# Reading a nanobody interface one mutation at a time

Our starting design is a nanobody (VHH) modelled against a bacterial cyclic nucleotide-binding domain-containing protein.

Target: MSELARIETVVFLQSVDVFSYCKAEEVLRIAAIAQERSVAAGEKIYSANEPAEAMFCVVRGSVKVEPGNGETKIVGPLATFGGVDILRSRLRTTSATAETDTLLLAIESDDLFDLLSNNIEIVKALFRHLIERFQHE

Starting design: QVQLQESGGGLVQPGGSLRLSCAASGSTVSDLFMGWYRQAPGKQREPVAISFSDDNTFYAEPVKGRFTISRDNAQNKVYLQMNSLKPEDTAVYYCWLLDDETESLSWGQGTQVTVSS

Predicted structure:
Amino acid sequence: MSELARIETVVFLQSVDVFSYCKAEEVLRIAAIAQERSVAAGEKIYSANEPAEAMFCVVRGSVKVEPGNGETKIVGPLATFGGVDILRSRLRTTSATAETDTLLLAIESDDLFDLLSNNIEIVKALFRHLIERFQHE
Amino acid sequence: QVQLQESGGGLVQPGGSLRLSCAASGSTVSDLFMGWYRQAPGKQREPVAISFSDDNTFYAEPVKGRFTISRDNAQNKVYLQMNSLKPEDTAVYYCWLLDDETESLSWGQGTQVTVSS
Repeated sequence: MSELARIETVVFLQSVDVFSYCKAEEVLRIAAIAQERSVAAGEKIYSANEPAEAMFCVVRGSVKVEPGNGETKIVGPLATFGGVDILRSRLRTTSATAETDTLLLAIESDDLFDLLSNNIEIVKALFRHLIERFQHE
Repeated sequence: QVQLQESGGGLVQPGGSLRLSCAASGSTVSDLFMGWYRQAPGKQREPVAISFSDDNTFYAEPVKGRFTISRDNAQNKVYLQMNSLKPEDTAVYYCWLLDDETESLSWGQGTQVTVSS
């Protein structure tokens, strides 16, 4: 089932903060591996200590991310969650639960690694985002 | 705050090798995103190697296959092994560390690498 046309997915992903330095052609490649996932309010998306198998972007709704040793975060539209565990190749350090009925775009870890391995410009864009986020604060 | 110091740069002939070292001090940090940038004369800084983990390490195309990033977490050190050096590799090389949990980014002061006959 798809609630978004391909072009709507691309336009949405262009506005997602971690992809803000990607070119349109790079966003098209990200969109090609993104899969829609609907979650009902109260459903668990993942739990701490599970394998990290996907990262997520919120299209609509909200997600509560509860770290074991940090403050709880509420993640809304245009934001991502769950990607750091994938990048670190480690088990989930947080739990994520939908607060409301939520539409996500999921990027599976294997697909993400294949994309990054073949698209160094996407890696550079992600790194540029990280640098700008922390150096301007 | 973590302090970074690069070493191991110098003058080397084309085809030669150098191993850069980046020593961290100020605190003990177990898991870090890490990498190396370089800046050639008259150019902007460019990424050389970006490592999110041992399994998720990426290299810029001009250095792929010639450079290898690695880490020694027990000593809080990061390395860049540079082989088959070319004059185009001449630059100041900077290491960086990012601790995403504390949201702190640290840069070194740089070490000069010169590849010339």

Numbering runs sequentially along each chain, without an antibody scheme. The nanobody's framework, CDR2 and CDR3 lie against a largely hydrophobic helical surface that includes the target's V123, F127, L130, I131 and F134. CDR1 and CDR2 also reach the target's more polar stretch from I86 to S89.

Every structure here is computed, as is every verdict on whether binding rises, falls or holds; nothing is measured. Each candidate carries one nanobody mutation and is compared with the template, the best design so far.

## Candidate 1: F52P

Q: How should F52P rank against the template?

A: Below it in predicted binding. In CDR2, F52 rests on the target's L87 and L130, whereas the proline variant finds no reliable placement. Proline removes the aromatic ring and constrains the backbone, and either could be responsible.

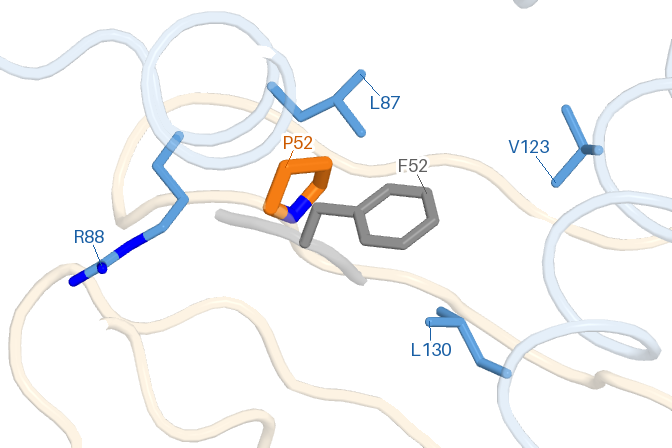
F52P near the target's L87, R88, V123 and L130, with the old side chain gray, the new one orange and target residues blue. Throughout, dashed lines are the polar contacts of just the one model drawn; a bond that most other predictions lack is treated as absent in the text.

## Candidate 2: L98I

Q: Is L98I a gain, a loss or a wash?

A: A large predicted gain. In CDR3, L98 touches the target's L130 and F134; isoleucine keeps these and adds F127 and I131. Elsewhere, the nanobody's I50 picks up the target's K124, and F52 picks up V123 and F127. Branching closer to the backbone apparently suits this helical face. L98I enters the template.

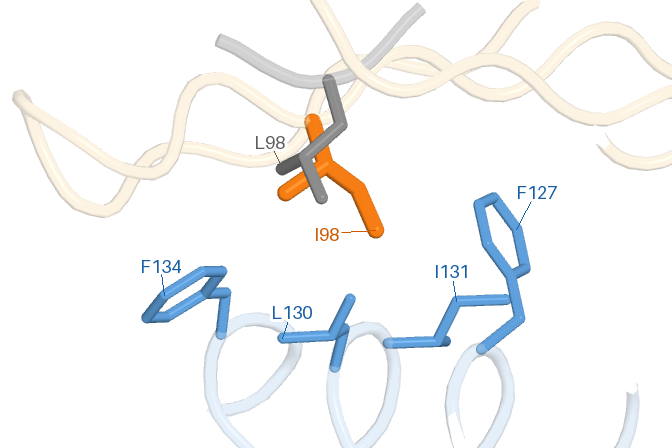
L98I with the target's F127, L130, I131 and F134.

## Candidate 3: F58L

Q: What happens to binding with F58L?

A: It is predicted to fall sharply. F58, in CDR2, covers the target's L116, S117 and V123, and with leucine the complex becomes uncertain. Leucine is still hydrophobic, so the ring's breadth or flatness probably matters.

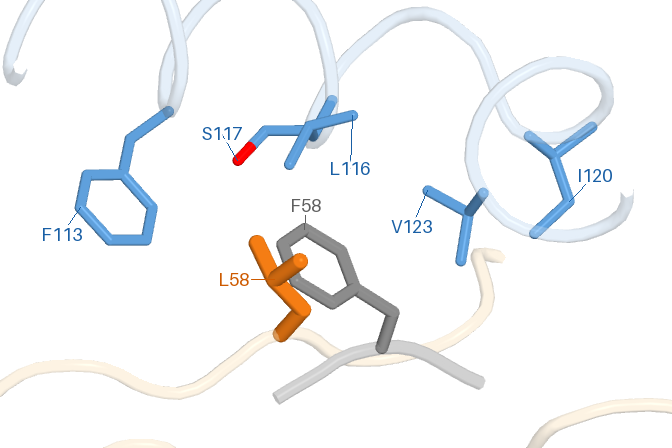
F58L with the target's F113, L116, S117, I120 and V123.

## Candidate 4: D99E

Q: Can you tell me whether D99E improves affinity?

A: No, predicted affinity drops steeply. D99, in CDR3, only grazes the target's R88, and the glutamate variant cannot be placed with confidence. The charge is unchanged, and so faint a contact does not explain the loss.

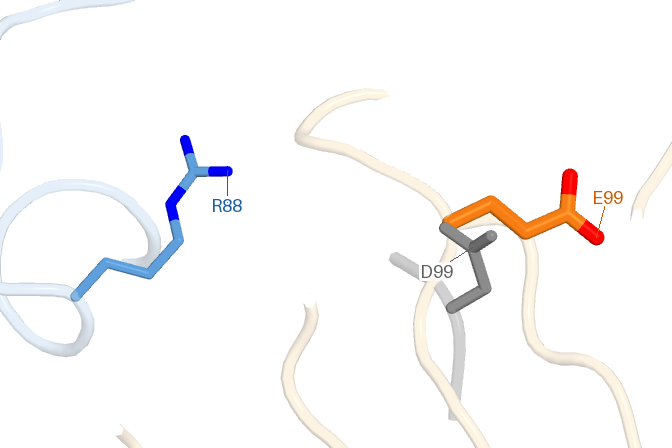
D99E beside the target's R88.

## Candidate 5: L32H

Q: Does L32H gain or lose affinity relative to the template?

A: It loses a great deal in the prediction. Either side chain at this CDR1 position merely brushes the target's R88. The difference appears in CDR2, where I50 loses the target's V123 and K124, and F52 loses V123. Leucine may help support the loops, making the effect indirect.

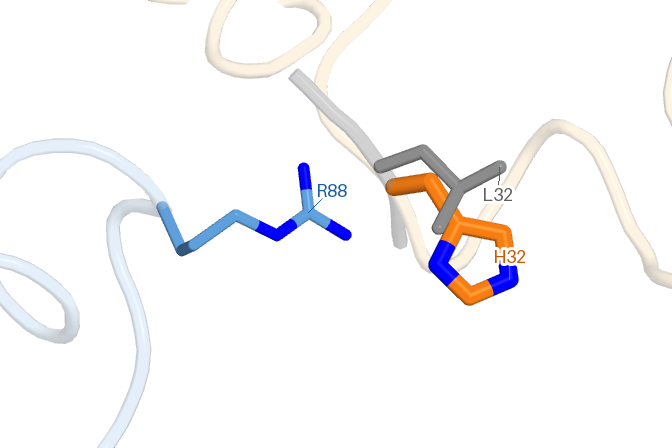
L32H beside the target's R88.

## Candidate 6: N56L

Q: Where does N56L rank against the template?

A: Far below it, by computation. N56, in CDR2, hydrogen-bonds to the target's S89 and the backbone of L87, and leans on F113. Leucine yields no dependable binding mode, plausibly because its side chain cannot form hydrogen bonds.

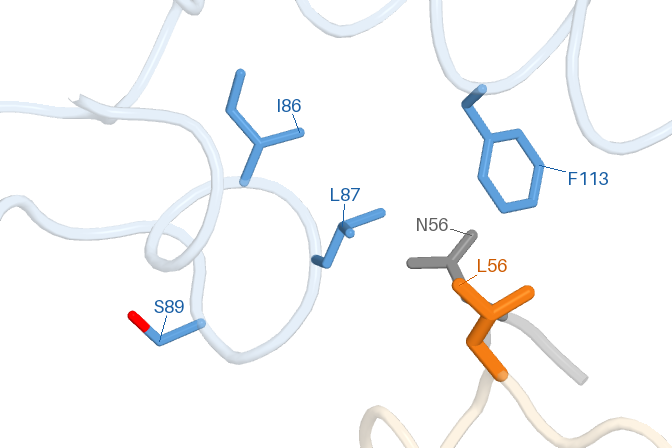
N56L with the target's I86, L87, S89 and F113.

## Candidate 7: D100R

Q: A quick check on D100R: gain, loss or wash?

A: A heavy predicted loss. In the current template, D100 of CDR3 sits against the target's V84. With arginine, no convincing arrangement emerges. A long, positive side chain may be unwelcome so near the target's R88 and R90.

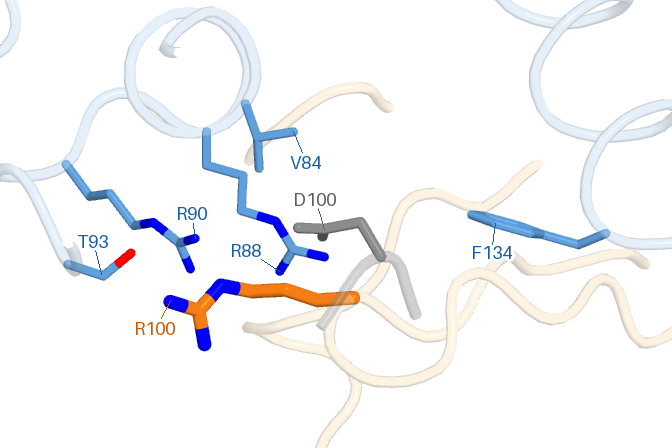
D100R laid onto the earlier design's pose, with the target's V84, R88, R90, T93 and F134.

## Candidate 8: I50E

Q: What does I50E do to binding?

A: It likely weakens it greatly. I50, in CDR2, nestles against the target's V123, K124 and F127, while the glutamate variant has no trustworthy pose. Despite the nearby lysine, burying a carboxylate on this mostly nonpolar patch is probably costly.

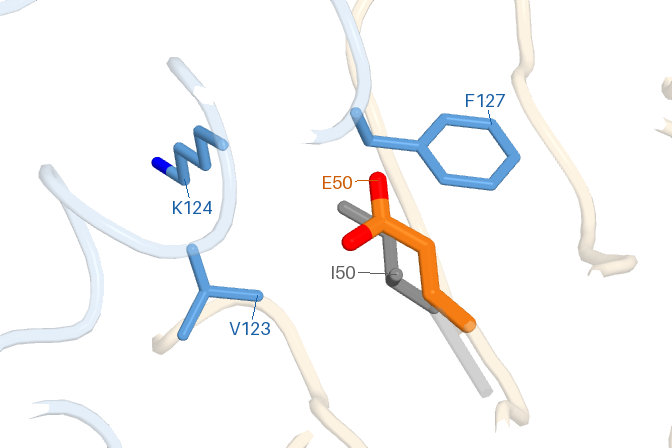
I50E laid onto the earlier design's pose, with the target's V123, K124 and F127.

## Candidate 9: E103S

Q: Would you expect E103S to improve affinity?

A: No, computed affinity falls a long way. E103, in CDR3, forms a salt bridge with the target's K73 and lies against F134. Serine leaves the docking unresolved, perhaps because it has neither the charge nor the reach.

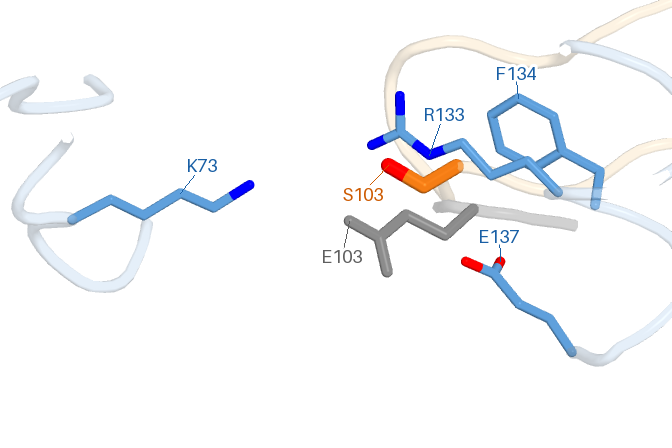
E103S with the target's K73, R133, F134 and E137.

## Candidate 10: F52P

Q: With L98I in place, does F52P gain or lose affinity?

A: It loses, by a wide predicted margin. F52 now contacts the target's L87, V123 and F127, and proline again gives no secure placement. The improvement in CDR3 does not appear to make this ring dispensable.

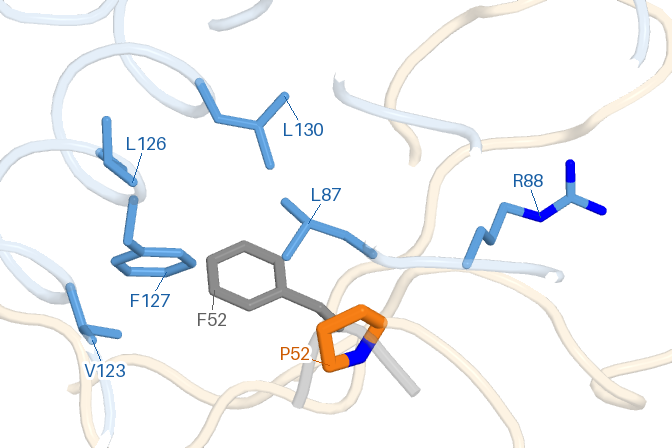
F52P with the target's L87, R88, V123, L126, F127 and L130.

## Candidate 11: D100V

Q: How should D100V rank against the template?

A: Above it in predicted binding. Where aspartate meets the target's V84, valine meets F134. In CDR1, S30 gains a backbone hydrogen bond and D31 a salt bridge, both to the target's R90. Meanwhile, the nanobody's E101 gives up its salt bridge to R90, and F52 loses the target's F127.

Since arginine fares badly here, simply removing the acid is not enough. A compact nonpolar group seems to suit the site, though the rearranged contacts may share the credit. D100V joins L98I in the template.

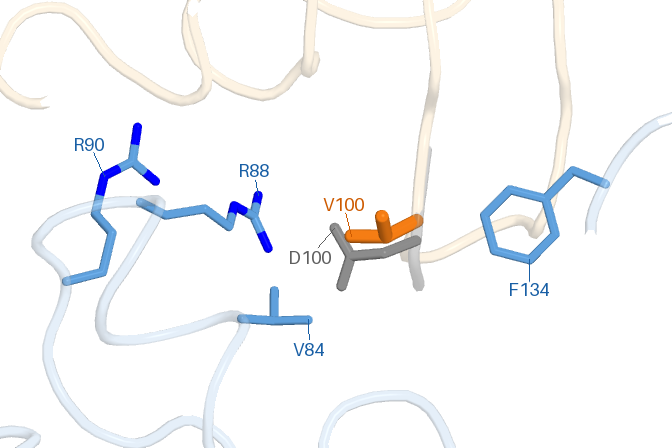
D100V with the target's V84, R88, R90 and F134.

## Candidate 12: F58V

Q: Is F58V a gain, a loss or a wash?

A: A large loss in the model. F58 still spans the target's L116, S117 and V123, and the valine variant cannot be reliably positioned. As with leucine, a smaller aliphatic group seems unable to replace the ring.

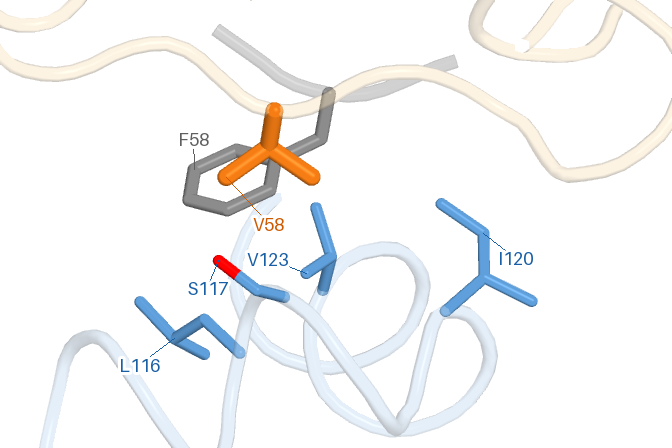
F58V with the target's L116, S117, I120 and V123.

## Candidate 13: Y59R

Q: What happens to binding with Y59R?

A: It is expected to drop markedly. Y59, in CDR2, scarcely reaches the target's I120, yet arginine leaves the whole pose in doubt. The contacts offer no explanation.

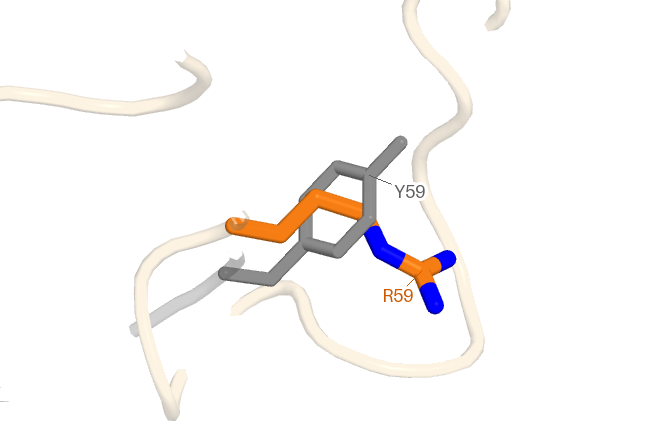
Y59R, with no target residue close enough to be drawn.

## Candidate 14: F33K

Q: Can you tell me whether F33K improves affinity?

A: No, modelled affinity is much lower. F33, in CDR1, presses against the target's L87, R88 and L130, and no credible complex emerges with lysine. Replacing the ring probably sacrifices nonpolar contact while bringing a positive charge close to R88.

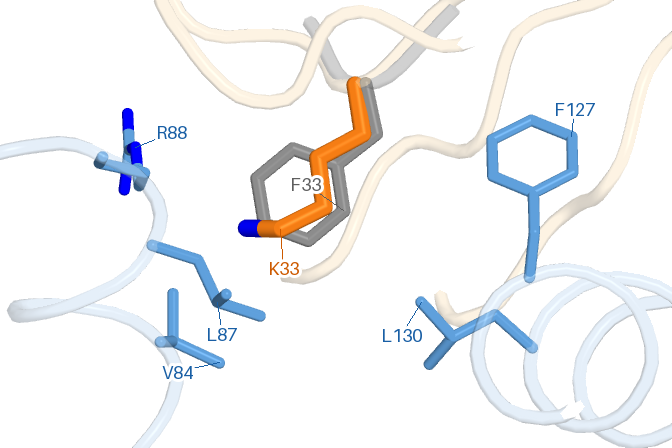
F33K laid onto the earlier design's pose, with the target's V84, L87, R88, F127 and L130.

## Candidate 15: Y59E

Q: Does Y59E gain or lose affinity relative to the template?

A: It is predicted to lose heavily. Tyrosine has only its marginal contact with the target's I120, but glutamate also leaves the placement uncertain. Both charges fare badly, so Y59 may support the nanobody's own structure, something the interface contacts cannot show.

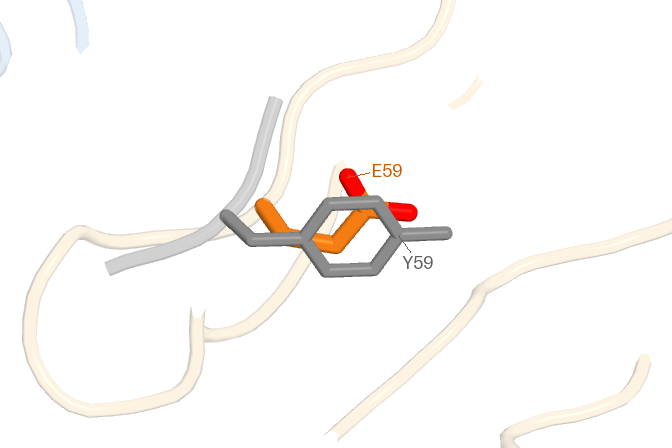
Y59E, with no target residue near enough to be drawn.

## Candidate 16: N56R

Q: Where does N56R rank against the template?

A: Far below it in predicted binding. N56 here hydrogen-bonds to the target's S89 and the backbone of I86 and L87. Arginine can donate hydrogen bonds, yet gives no settled pose. Together with the leucine result, this suggests the site needs a short polar group with the right geometry.

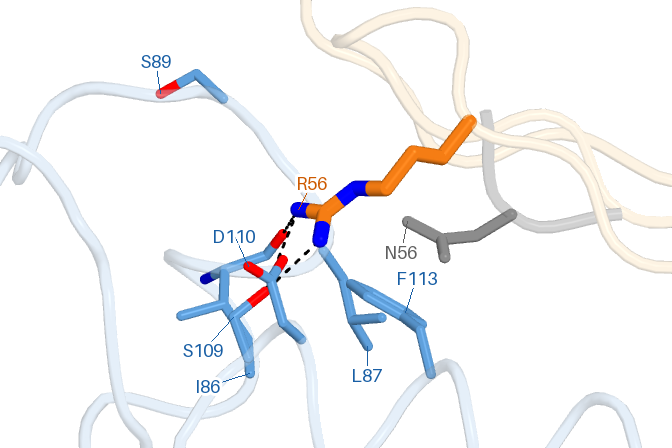
N56R with the target's I86, L87, S89, S109, D110 and F113.

## What this target wants from a binder

The best design overall is L98I+D100V. Its predicted binding is far better than that of the starting design, and its interface is modelled with confidence.

Final design: QVQLQESGGGLVQPGGSLRLSCAASGSTVSDLFMGWYRQAPGKQREPVAISFSDDNTFYAEPVKGRFTISRDNAQNKVYLQMNSLKPEDTAVYYCWLIDVETESLSWGQGTQVTVSS

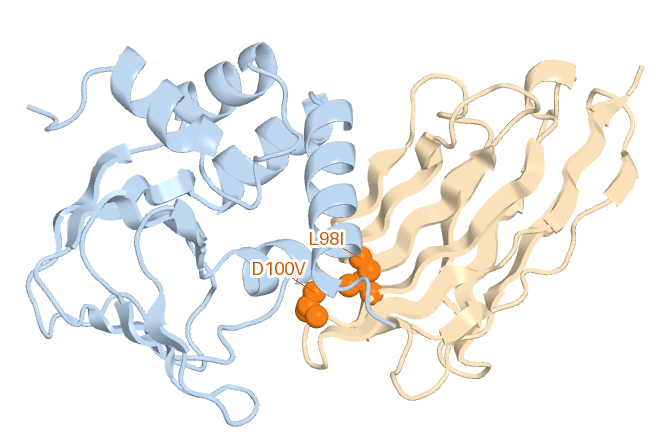
The whole final complex, with the target pale blue, the binder pale orange and the side chains that differ from the start as orange spheres.

The predictions favor closely fitted hydrophobic side chains over the target's helical face. In the nanobody's CDR3, that means branched I98 against the target's F127, L130, I131 and F134, with compact V100 also on F134. Nonpolar I50 covers the target's V123, K124 and F127. Aromatic rings are favored at nanobody positions 33, 52 and 58, which together cover the target's L87, L116, V123 and L130. The nanobody's Y37, W96 and L105 also contact this face, but their preferences are untested.

Around that core, the models favor specific polar partners. The nanobody's short N56 amide meets the target's I86 and L87 backbone and S89, while acidic D31 and E101 pair with the target's R90 and R88, respectively. Glutamate is preferred to serine at nanobody position 103, beside the target's F134.

The predictions argue against charge at nanobody position 50, lysine at 33, arginine at 100, proline at 52, smaller aliphatic groups at 58, and leucine or arginine at 56. They also favor keeping the nanobody's L32, Y59 and D99: a residue that hardly meets the target is not necessarily free to change.